Researcher: The target is the head decoration protein from Chryseobacterium, possibly just one domain of it: MSKLGLKKTVVAGDKIIFAHVLETALGGFVLDTTGLTVGDKLLAGTAFSYDEATRMAKPDQTNPKGLLYEDVVIDSATSVDIVLRGTVYANRIPALTDALKAKMPQIIFSLSK

The starting binder is an antibody Fv: VH: QVQLVQSGAEVKKPGSSVKVSCKASGGFFDYIYLSWVRQAPGQGLEYLGYINIFEDTARYNQKFKGRVTITADKSTSTAYMELSSLRSEDTAVYYCARGGNVFVLSTGLHYWGQGTMVTVSS VL: DVVMTQSPLSLPVTLGQPASISCRSSQSLVDSDGNTRLYWFQQRPGQSPRRLIYKASNRDSGVPDRFSGSGSGTDFTLKISRVEAEDVGVYYCMQDVEDLDTFGQGTKLEIK

Structure prediction before any mutation:
């Protein structure tokens, strides 16, 4: 078993995190790679914040604004899309806690598989 | 920038314990995997184990089972490795190394501390 | 445990010539996602290990393109197309396909 925080056995492109996407953050954002390793794959459903003035977005479990829409390969020019409202499969969200769910009240965390 | 800074060199007697610290910076400490690796003089690299800091769970190389304890303190962003019942064969440089986060499909051991020399002599 | 076996263990090389280091694993290093979990590290004298290659063939940022990794399954190779004086050190292969990492024995590269 690898040391991944999330073990998946399914081929790339069939990882469905969102049952419904109702709203994404406008304008798109560039990934802030601080604390991340270039070449790693950042997982969809990771909690994110962003700065509208700089157009930078980063993983953020303390003050999240939404969830990463799709897996991205970490690179200094990587674009990210952030879901603000929708329905997600809770068991597929990396590092999900009840405290984290409470910080994003416009996202429905479904226990459906 | 990710940086791992370890505590200073230690000289210990057989039968005692040593606790090496590894202070991490560069973000996401609460969500990383942090590993410990050692290298005896003139020898290769030997993996001791790791801690998943998010889950606060550690896994150990069976060779060291019962003697190694790996912990982390989120409030200081510092991980620790404690090796007990020291023998002269435990003389080595001890490294901490960081892999990825619980929210990435990570690649192993990209960032390394500077190493801590532990000398066990009677 | 996954056993990693390197050859040769000692590799004297003439400056400017190619070098090749072999690593064999006791089992497949392909994980359930199809990734080959094989890494190469360089350790210069007196320094911490430095990662050169991840996922068998991908160079890390800042690693010169004279370094290349290849192989699949259980047999892997690190190549240096033209050895430079700064390449002196010990090279390790490593796997993390299992929960605990294991390293090869190391290959000491020296200039003749």
């Amino acid at each position: 078993m690898s040391k991944l925080g999330l073990k998946k056995t399914v081929v790339a492109g069939d990882k469905i995190i969102f049952a419904h996407v109702l709203e994404t953050a406008l304008g798109g954002f560039v990934l802030d790679t601080t604390g991340l390793t270039v070449g790693d794959k950042l997982l969809a459903g990771t909690a994110f914040s962003y700065d509208e003035a700089t157009r930078m977005a980063k993983p953020d479990q303390t003050n999240p604004k939404g969830l990463l829409y799709e897996d991205v390969v970490i690179d200094s020019a990587t674009s990210v899309d952030i879901v603000l409202r929708g329905t997600v499969y809770a068991n597929r969200i990396p590092a999900l806690t009840d405290a984290l769910k409470a910080k994003m009240p416009q996202i429905i965390f479904s226990l459906s598989k | 920038q990710v940086q791992l800074v370890q505590s200073g060199a230690e000289v210990k007697k057989p039968g005692s314990s040593v606790k090496v610290s590894c202070k991490a910076s560069g973000g996401f400490f609460d969500y990383i995997y942090l590993s410990w690796v050692r290298q005896a003089p003139g020898q290769g690299l030997e993996y001791l184990g790791y801690i998943n800091i998010f889950e606060d769970t550690a896994r150990y190389n069976q060779k060291f089972k019962g003697r190694v304890t790996i912990t982390a303190d989120k409030s200081t962003s510092t991980a620790y490795m404690e090796l007990s019942s020291l023998r002269s064969e435990d003389t080595a440089v001890y490294y901490c190394a960081r892999g990825g986060n619980v929210f990435v499909l990570s690649t192993g051991l990209h960032y390394w501390g500077q190493g801590t020399m532990v000398t066990v002599s009677s | 445990d996954v056993v990693m076996t390197q050859s040769p263990l000692s590799l004297p090389v003439t400056l400017g010539q190619p070098a090749s280091i072999s690593c064999r694993s006791s089992q497949s290093l392909v994980d359930s996602d199809g990734n080959t979990r094989l890494y190469w590290f360089q350790q210069r004298p007196g320094q911490s290990p430095r990662r050169l290659i991840y996922k068998a063939s991908n160079r890390d940022s800042g690693v010169p393109d004279r370094f290349s990794g290849s192989g699949s399954g259980t047999d892997f190779t690190l190549k240096i197309s033209r050895v430079e004086a700064e390449d002196v050190g010990v090279y390790y292969c490593m796997q993390d396909v299992e929960d605990l990492d294991t390293f090869g024995q190391g290959t000491k590269l020296e200039i003749k």

Where do they meet?

Modeller: Mainly along target residues G35 to T46, a stretch of loop and strand. CDR3 of the heavy chain (HC) pairs its backbone with target K41 and L43, while HC CDR1 and CDR2 reach target P59, Q61, A95 and T97. The light chain (LC) touches target G39. Numbering is sequential along each chain. Structures and binding changes alike are computed rather than measured, reflecting how a model judges each variant's interface.

Researcher: What does HC G99F/H110S do?

Modeller: In CDR3, HC G99 has no stable contact and HC H110 rests against target T37. The variant is expected to be a stronger binder and becomes the baseline, the design that is built on and compared against. HC F99 reaches target K3, while HC S110 stays against T37 and adds a hydrogen bond to it. Either substitution could be responsible.

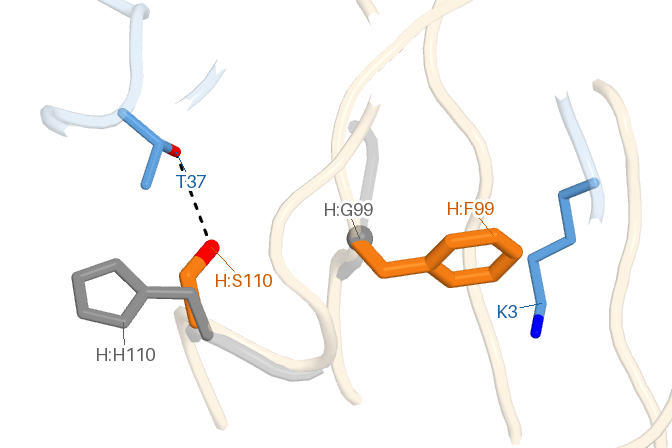
HC G99F/H110S near target K3 and T37, with old side chains gray, new ones orange and target residues blue. Only one of the repeated predictions is pictured each time, with dashes for its possible hydrogen bonds; the text follows the consensus of the predictions, so the two can differ.

Researcher: And HC L105V?

Modeller: HC L105, in CDR3, lies against target K41 and shares a backbone hydrogen bond with it. A stronger binder is expected, so valine joins the baseline. It keeps both interactions, leaving the gain unexplained by contacts, though its preference for extended backbones may suit pairing with a strand.

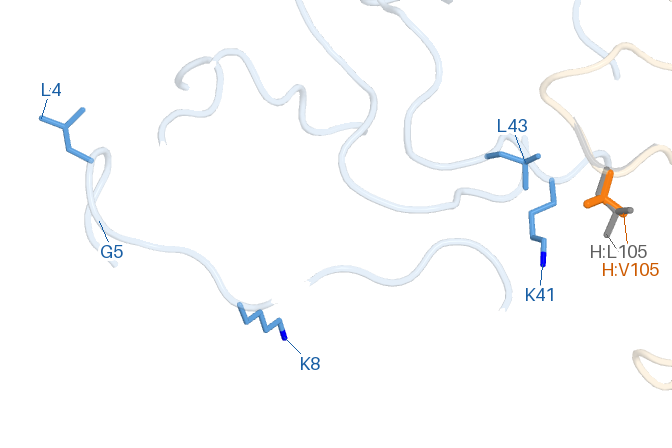
HC L105V with target L4, G5, K8, K41 and L43.

Researcher: What about HC G100N, in the same loop?

Modeller: The glycine only grazes target D40. This variant is expected to be a far weaker binder and is dropped. Asparagine finds no lasting partner, although HC T107 gains packing against D40. The loop may need glycine's small size or flexibility here.

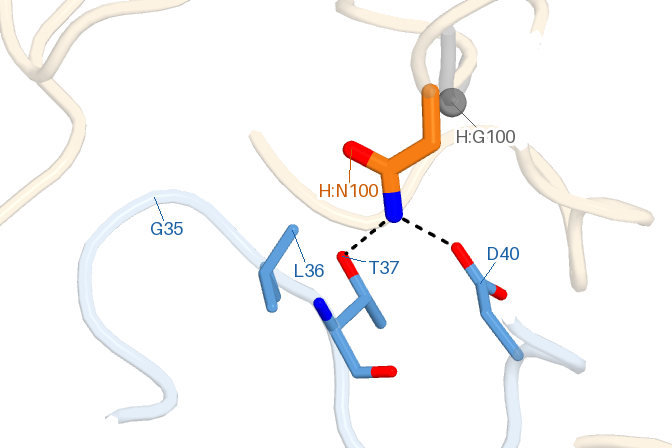
HC G100N with target G35, L36, T37 and D40, the old binder laid onto the new pose.

Researcher: How does HC F28R/LC Y54H fare?

Modeller: HC F28, in CDR1, covers target G35, L36 and P59, and framework residue LC Y54 meets target G39. The variant is expected to be a much weaker binder, so the baseline stays. The antibody cannot be placed reliably. Arginine may suit that nonpolar patch poorly, but the two substitutions cannot be separated.

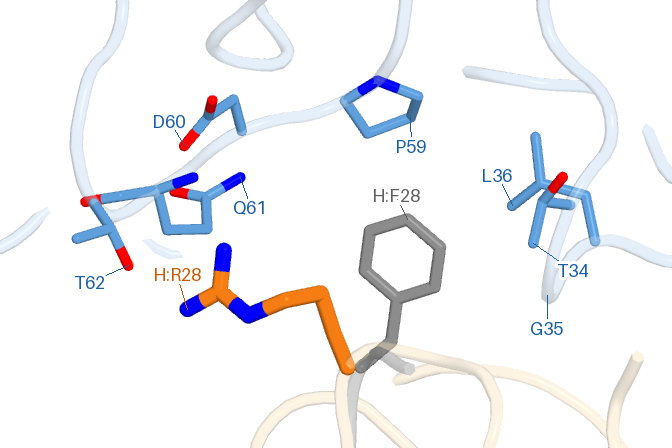
HC F28R laid onto the earlier pose, with target T34 to L36 and P59 to T62.

Researcher: And HC F103D?

Modeller: This CDR3 ring nestles among target L42, T46, P59 and P94, while its backbone bonds to target L43. A far weaker binder is expected, and phenylalanine stays. No dependable binding arrangement emerges, plausibly because aspartate removes the ring's packing and brings charge into a largely hydrophobic site.

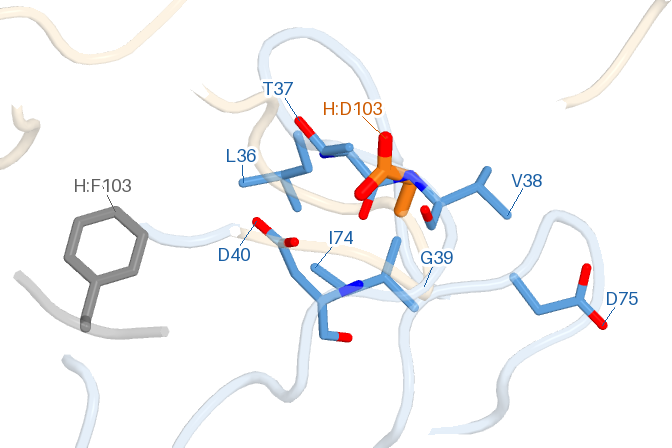
HC F103D laid onto the earlier pose, with target L36 to D40, I74 and D75.

Researcher: What happens with HC F54V?

Modeller: HC F54, in CDR2, leans on target A95 and T97. The variant is expected to be a much weaker binder and is set aside. Its position on the target is uncertain. Valine is also hydrophobic, but probably too short to replace the ring against that loop.

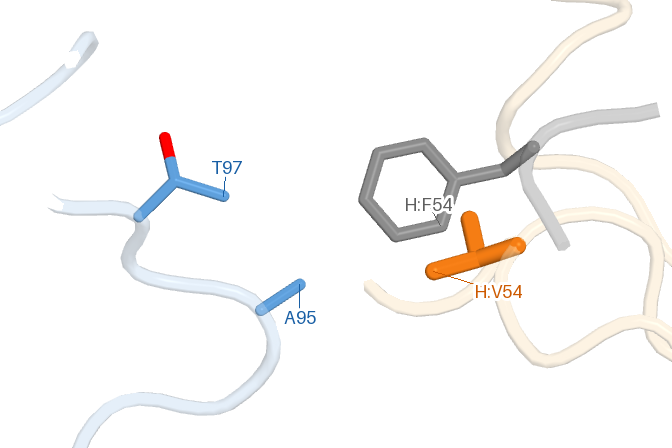
HC F54V with target A95 and T97.

Researcher: And HC R98L/V104L, in CDR3?

Modeller: HC R98 hydrogen-bonds to the backbone of target G35, and HC V104 fits against target D40, K41 and L42. The pair is expected to make a far weaker binder and is not kept. There is no trustworthy pose. Leucine cannot make arginine's side-chain bond and might crowd HC position 104; either could matter.

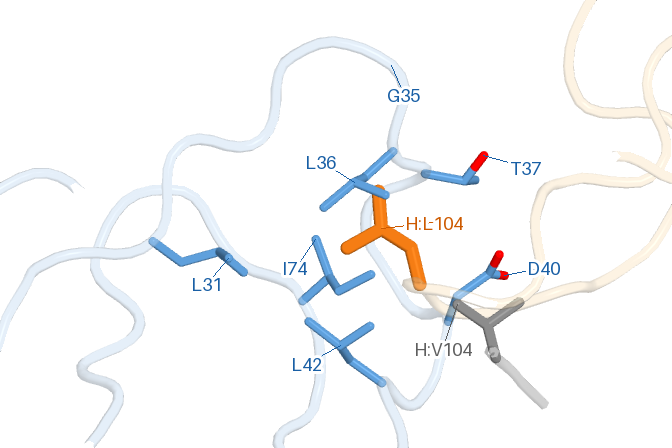
HC V104L laid onto the earlier pose, with target residues including D40, L42 and I74.

Researcher: What about HC F28H/V104K?

Modeller: These replace the ring over target G35, L36 and P59 and the valine beside target D40 to L42. Again a much weaker binder is expected, leaving the baseline unchanged. The model settles on no convincing complex. Both substitutions add polarity where nonpolar side chains were packed, a possible cause, though neither is isolated.

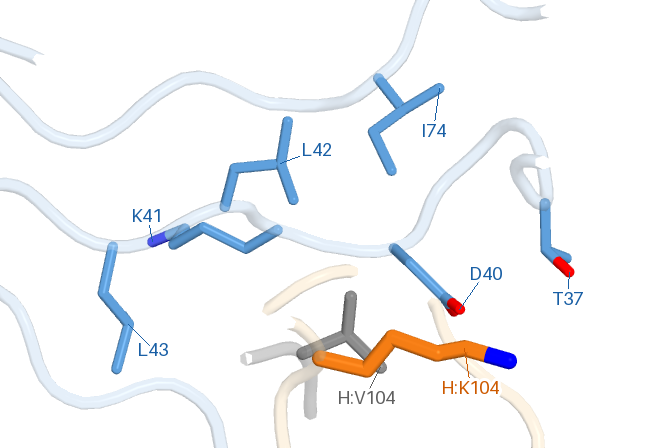
HC V104K with target T37, D40 to L43 and I74.

Researcher: And HC Y33L/N101L?

Modeller: HC Y33, in CDR1, has no consistent contact, and HC N101, in CDR3, just brushes target L36. This is expected to be a stronger binder, and both substitutions enter the baseline. HC L33 lightly touches target K8, and HC L101 skims target G35 and L36. The pose shifts and HC V105 gains contact with target L43, so the benefit may come from reseating the antibody.

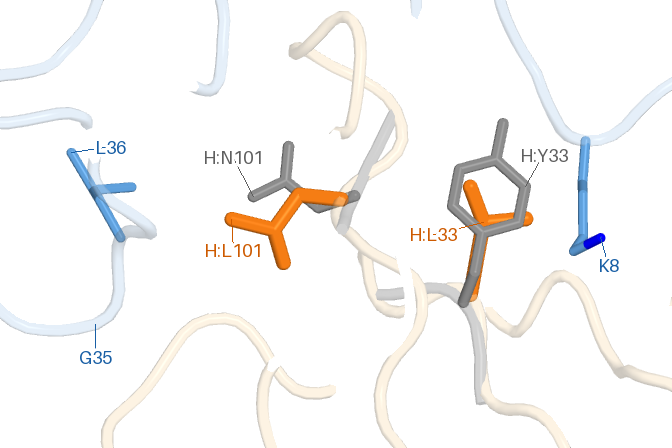
HC Y33L/N101L with target K8, G35 and L36, the old binder laid onto the new pose.

Researcher: What does HC R98N/V105W do?

Modeller: HC R98 still bonds to target G35, while HC V105 contacts target A12, K41 and L43. A far weaker binder is expected, so neither substitution is kept. HC N98 loses the bond. HC W105 holds on to K41 but trades A12 and L43 for target L4 and K8, and HC V104 picks up target I74. The lost bond, the added bulk or both may outweigh those new contacts.

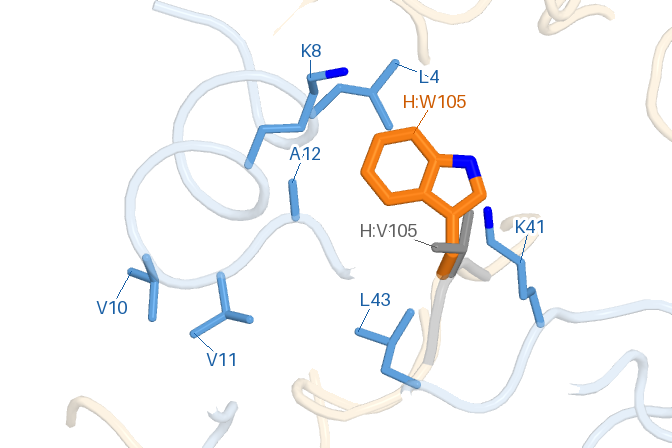
HC V105W with target L4, K8, V10 to A12, K41 and L43.

Researcher: And HC Y31E/S106R?

Modeller: HC Y31, in CDR1, spans target Q61 and A95; HC S106, in CDR3, scarcely reaches target D40. The variant is expected to be a weaker binder and is dropped. HC E31 retains only Q61, while HC R106 hydrogen-bonds to the backbone of target K8. Perhaps that bond cannot repay the lost aromatic packing, or arginine is unwelcome near lysine.

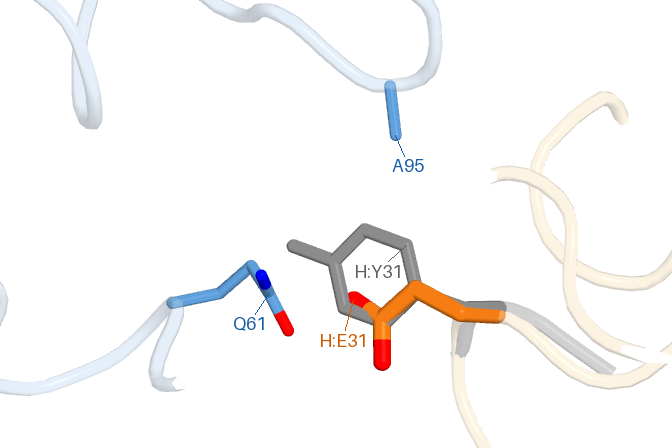
HC Y31E with target Q61 and A95.

Researcher: What about HC F99T?

Modeller: The ring now lies against target K8 and T9. This is expected to be about as strong a binder as the baseline, which stays. Threonine makes no persistent contact and the pose shifts, suggesting that the ring is dispensable in this background.

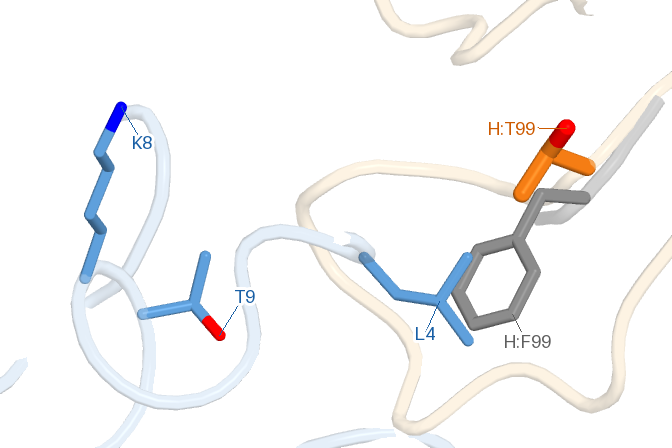
HC F99T with target L4, K8 and T9.

Researcher: And HC F103N?

Modeller: Here the phenylalanine contacts target L42, T46 and P59, with its backbone bonded to L43. The expectation is a much weaker binder, so the baseline holds. Asparagine keeps the backbone bond and adds a hydrogen bond to target T46, but loses the packing. As with aspartate, a small polar group seems a poor replacement for the ring.

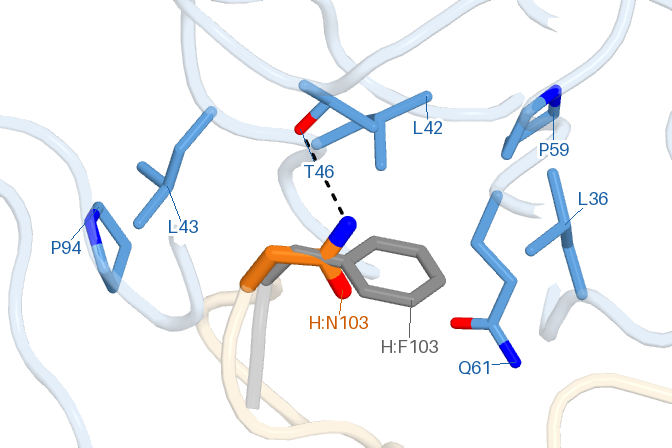
HC F103N with target L36, L42, L43, T46, P59, Q61 and P94.

Researcher: What does HC L101K/LC Y54W do?

Modeller: HC L101 skims target G35 and L36, and LC Y54 rests on target G39. The variant is expected to be a far weaker binder and is discarded. Its placement is too uncertain to assign contacts. Charge beside target L36 or a bulkier ring against G39 could be the cause.

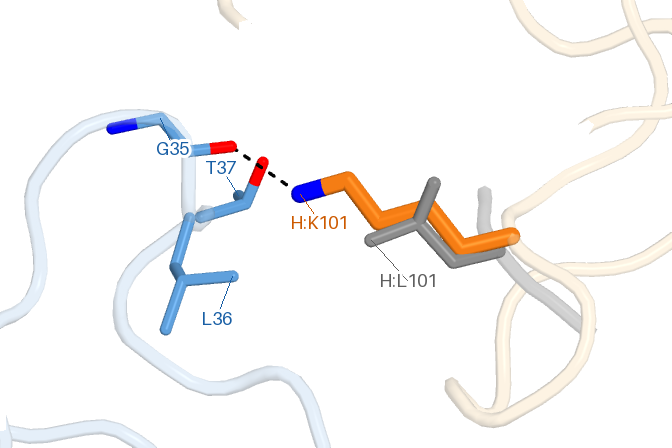
HC L101K with target G35, L36 and T37.

Researcher: How does HC F103W/S106Y compare?

Modeller: It replaces the ring against target L42, T46 and P59 and the serine at the edge of target D40. A comparable binder is expected, and the baseline is retained. HC W103 preserves the old contacts and adds target L36 and Q61. HC Y106 lies along target K8 and T9, hydrogen-bonding to their backbones. A larger aromatic appears tolerated at HC 103 in this pairing, but extra contacts need not improve a design.

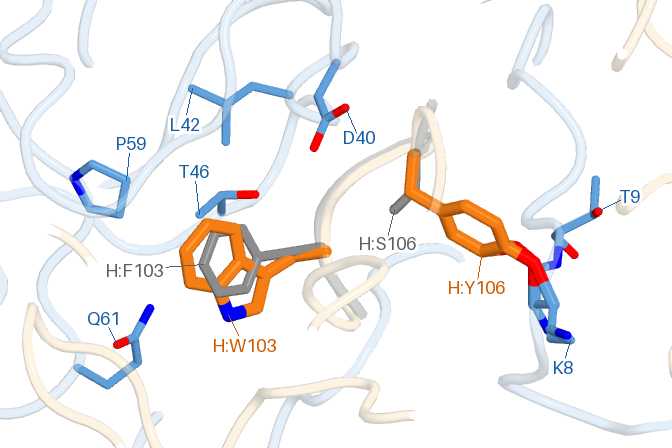
HC F103W/S106Y with target K8, T9, D40, L42, T46, P59 and Q61.

Researcher: And LC E98Y?

Modeller: LC E98, in CDR3, hardly reaches target K8. Neither a stronger nor a weaker binder is expected, so glutamate stays. Tyrosine settles against target S2, a contact that seems to add little.

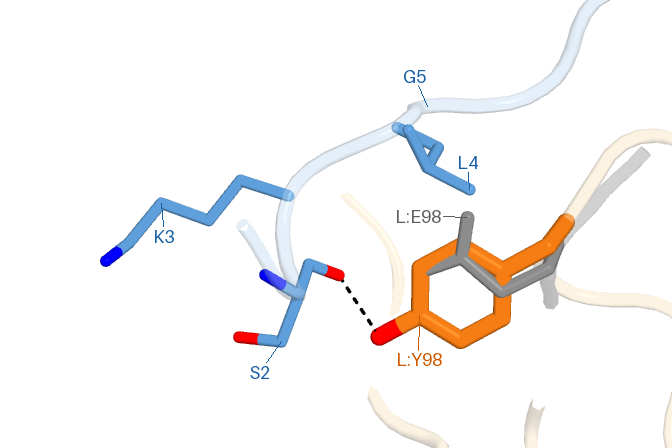
LC E98Y with target S2, K3, L4 and G5.

Researcher: What about HC F28V/LC D101E?

Modeller: HC F28 covers target G35, L36 and P59, and LC D101, in CDR3, forms a salt bridge with target K8. A much weaker binder is expected, and the baseline stands. HC V28 only grazes G35, and LC E101 loses the bridge despite keeping its charge. Either loss could outweigh a new hydrogen bond from HC R98 to target T37.

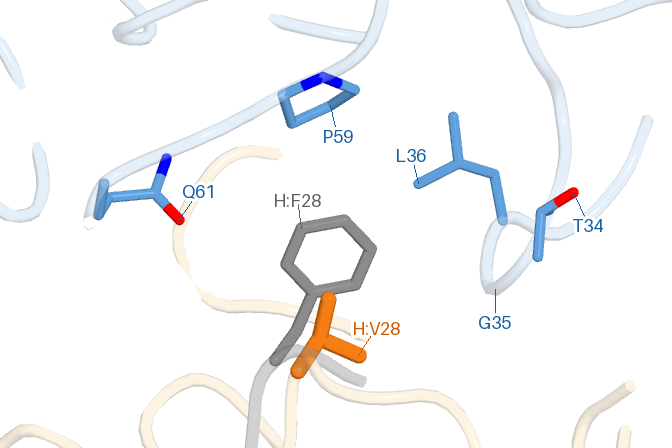
HC F28V with target T34, G35, L36, P59 and Q61.

Researcher: Which design comes out best overall?

Modeller: The one carrying HC Y33L/G99F/N101L/L105V/H110S. It is expected to be a far stronger binder than the start, with a confidently predicted interface: VH: QVQLVQSGAEVKKPGSSVKVSCKASGGFFDYILLSWVRQAPGQGLEYLGYINIFEDTARYNQKFKGRVTITADKSTSTAYMELSSLRSEDTAVYYCARFGLVFVVSTGLSYWGQGTMVTVSS VL: DVVMTQSPLSLPVTLGQPASISCRSSQSLVDSDGNTRLYWFQQRPGQSPRRLIYKASNRDSGVPDRFSGSGSGTDFTLKISRVEAEDVGVYYCMQDVEDLDTFGQGTKLEIK

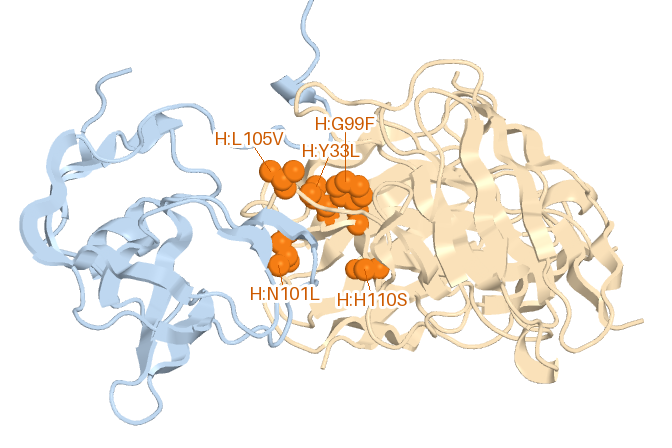
The final complex, with the target pale blue, the binder pale orange and side chains that differ from the start as orange spheres.

Researcher: What does this target want from a binder?

Modeller: The predictions favor an HC CDR3 that pairs its backbone with target K41 and L43, with glycine at HC 100, valine over leucine at HC 105 and an aromatic at HC 103 against target L42, T46 and P59. They also favor a ring at HC 54 against target A95 and T97.

Paired substitutions give less certain support to HC F28 over target L36 and P59, HC R98 bonding to target G35, HC V104 beside target L42, LC Y54 on target G39 and LC D101 bridging to target K8. The same goes for HC L33, L101 and S110.

They argue against small polar residues at HC 103, shrinking HC 54, enlarging HC 100 and, more tentatively, putting charge where nonpolar side chains pack.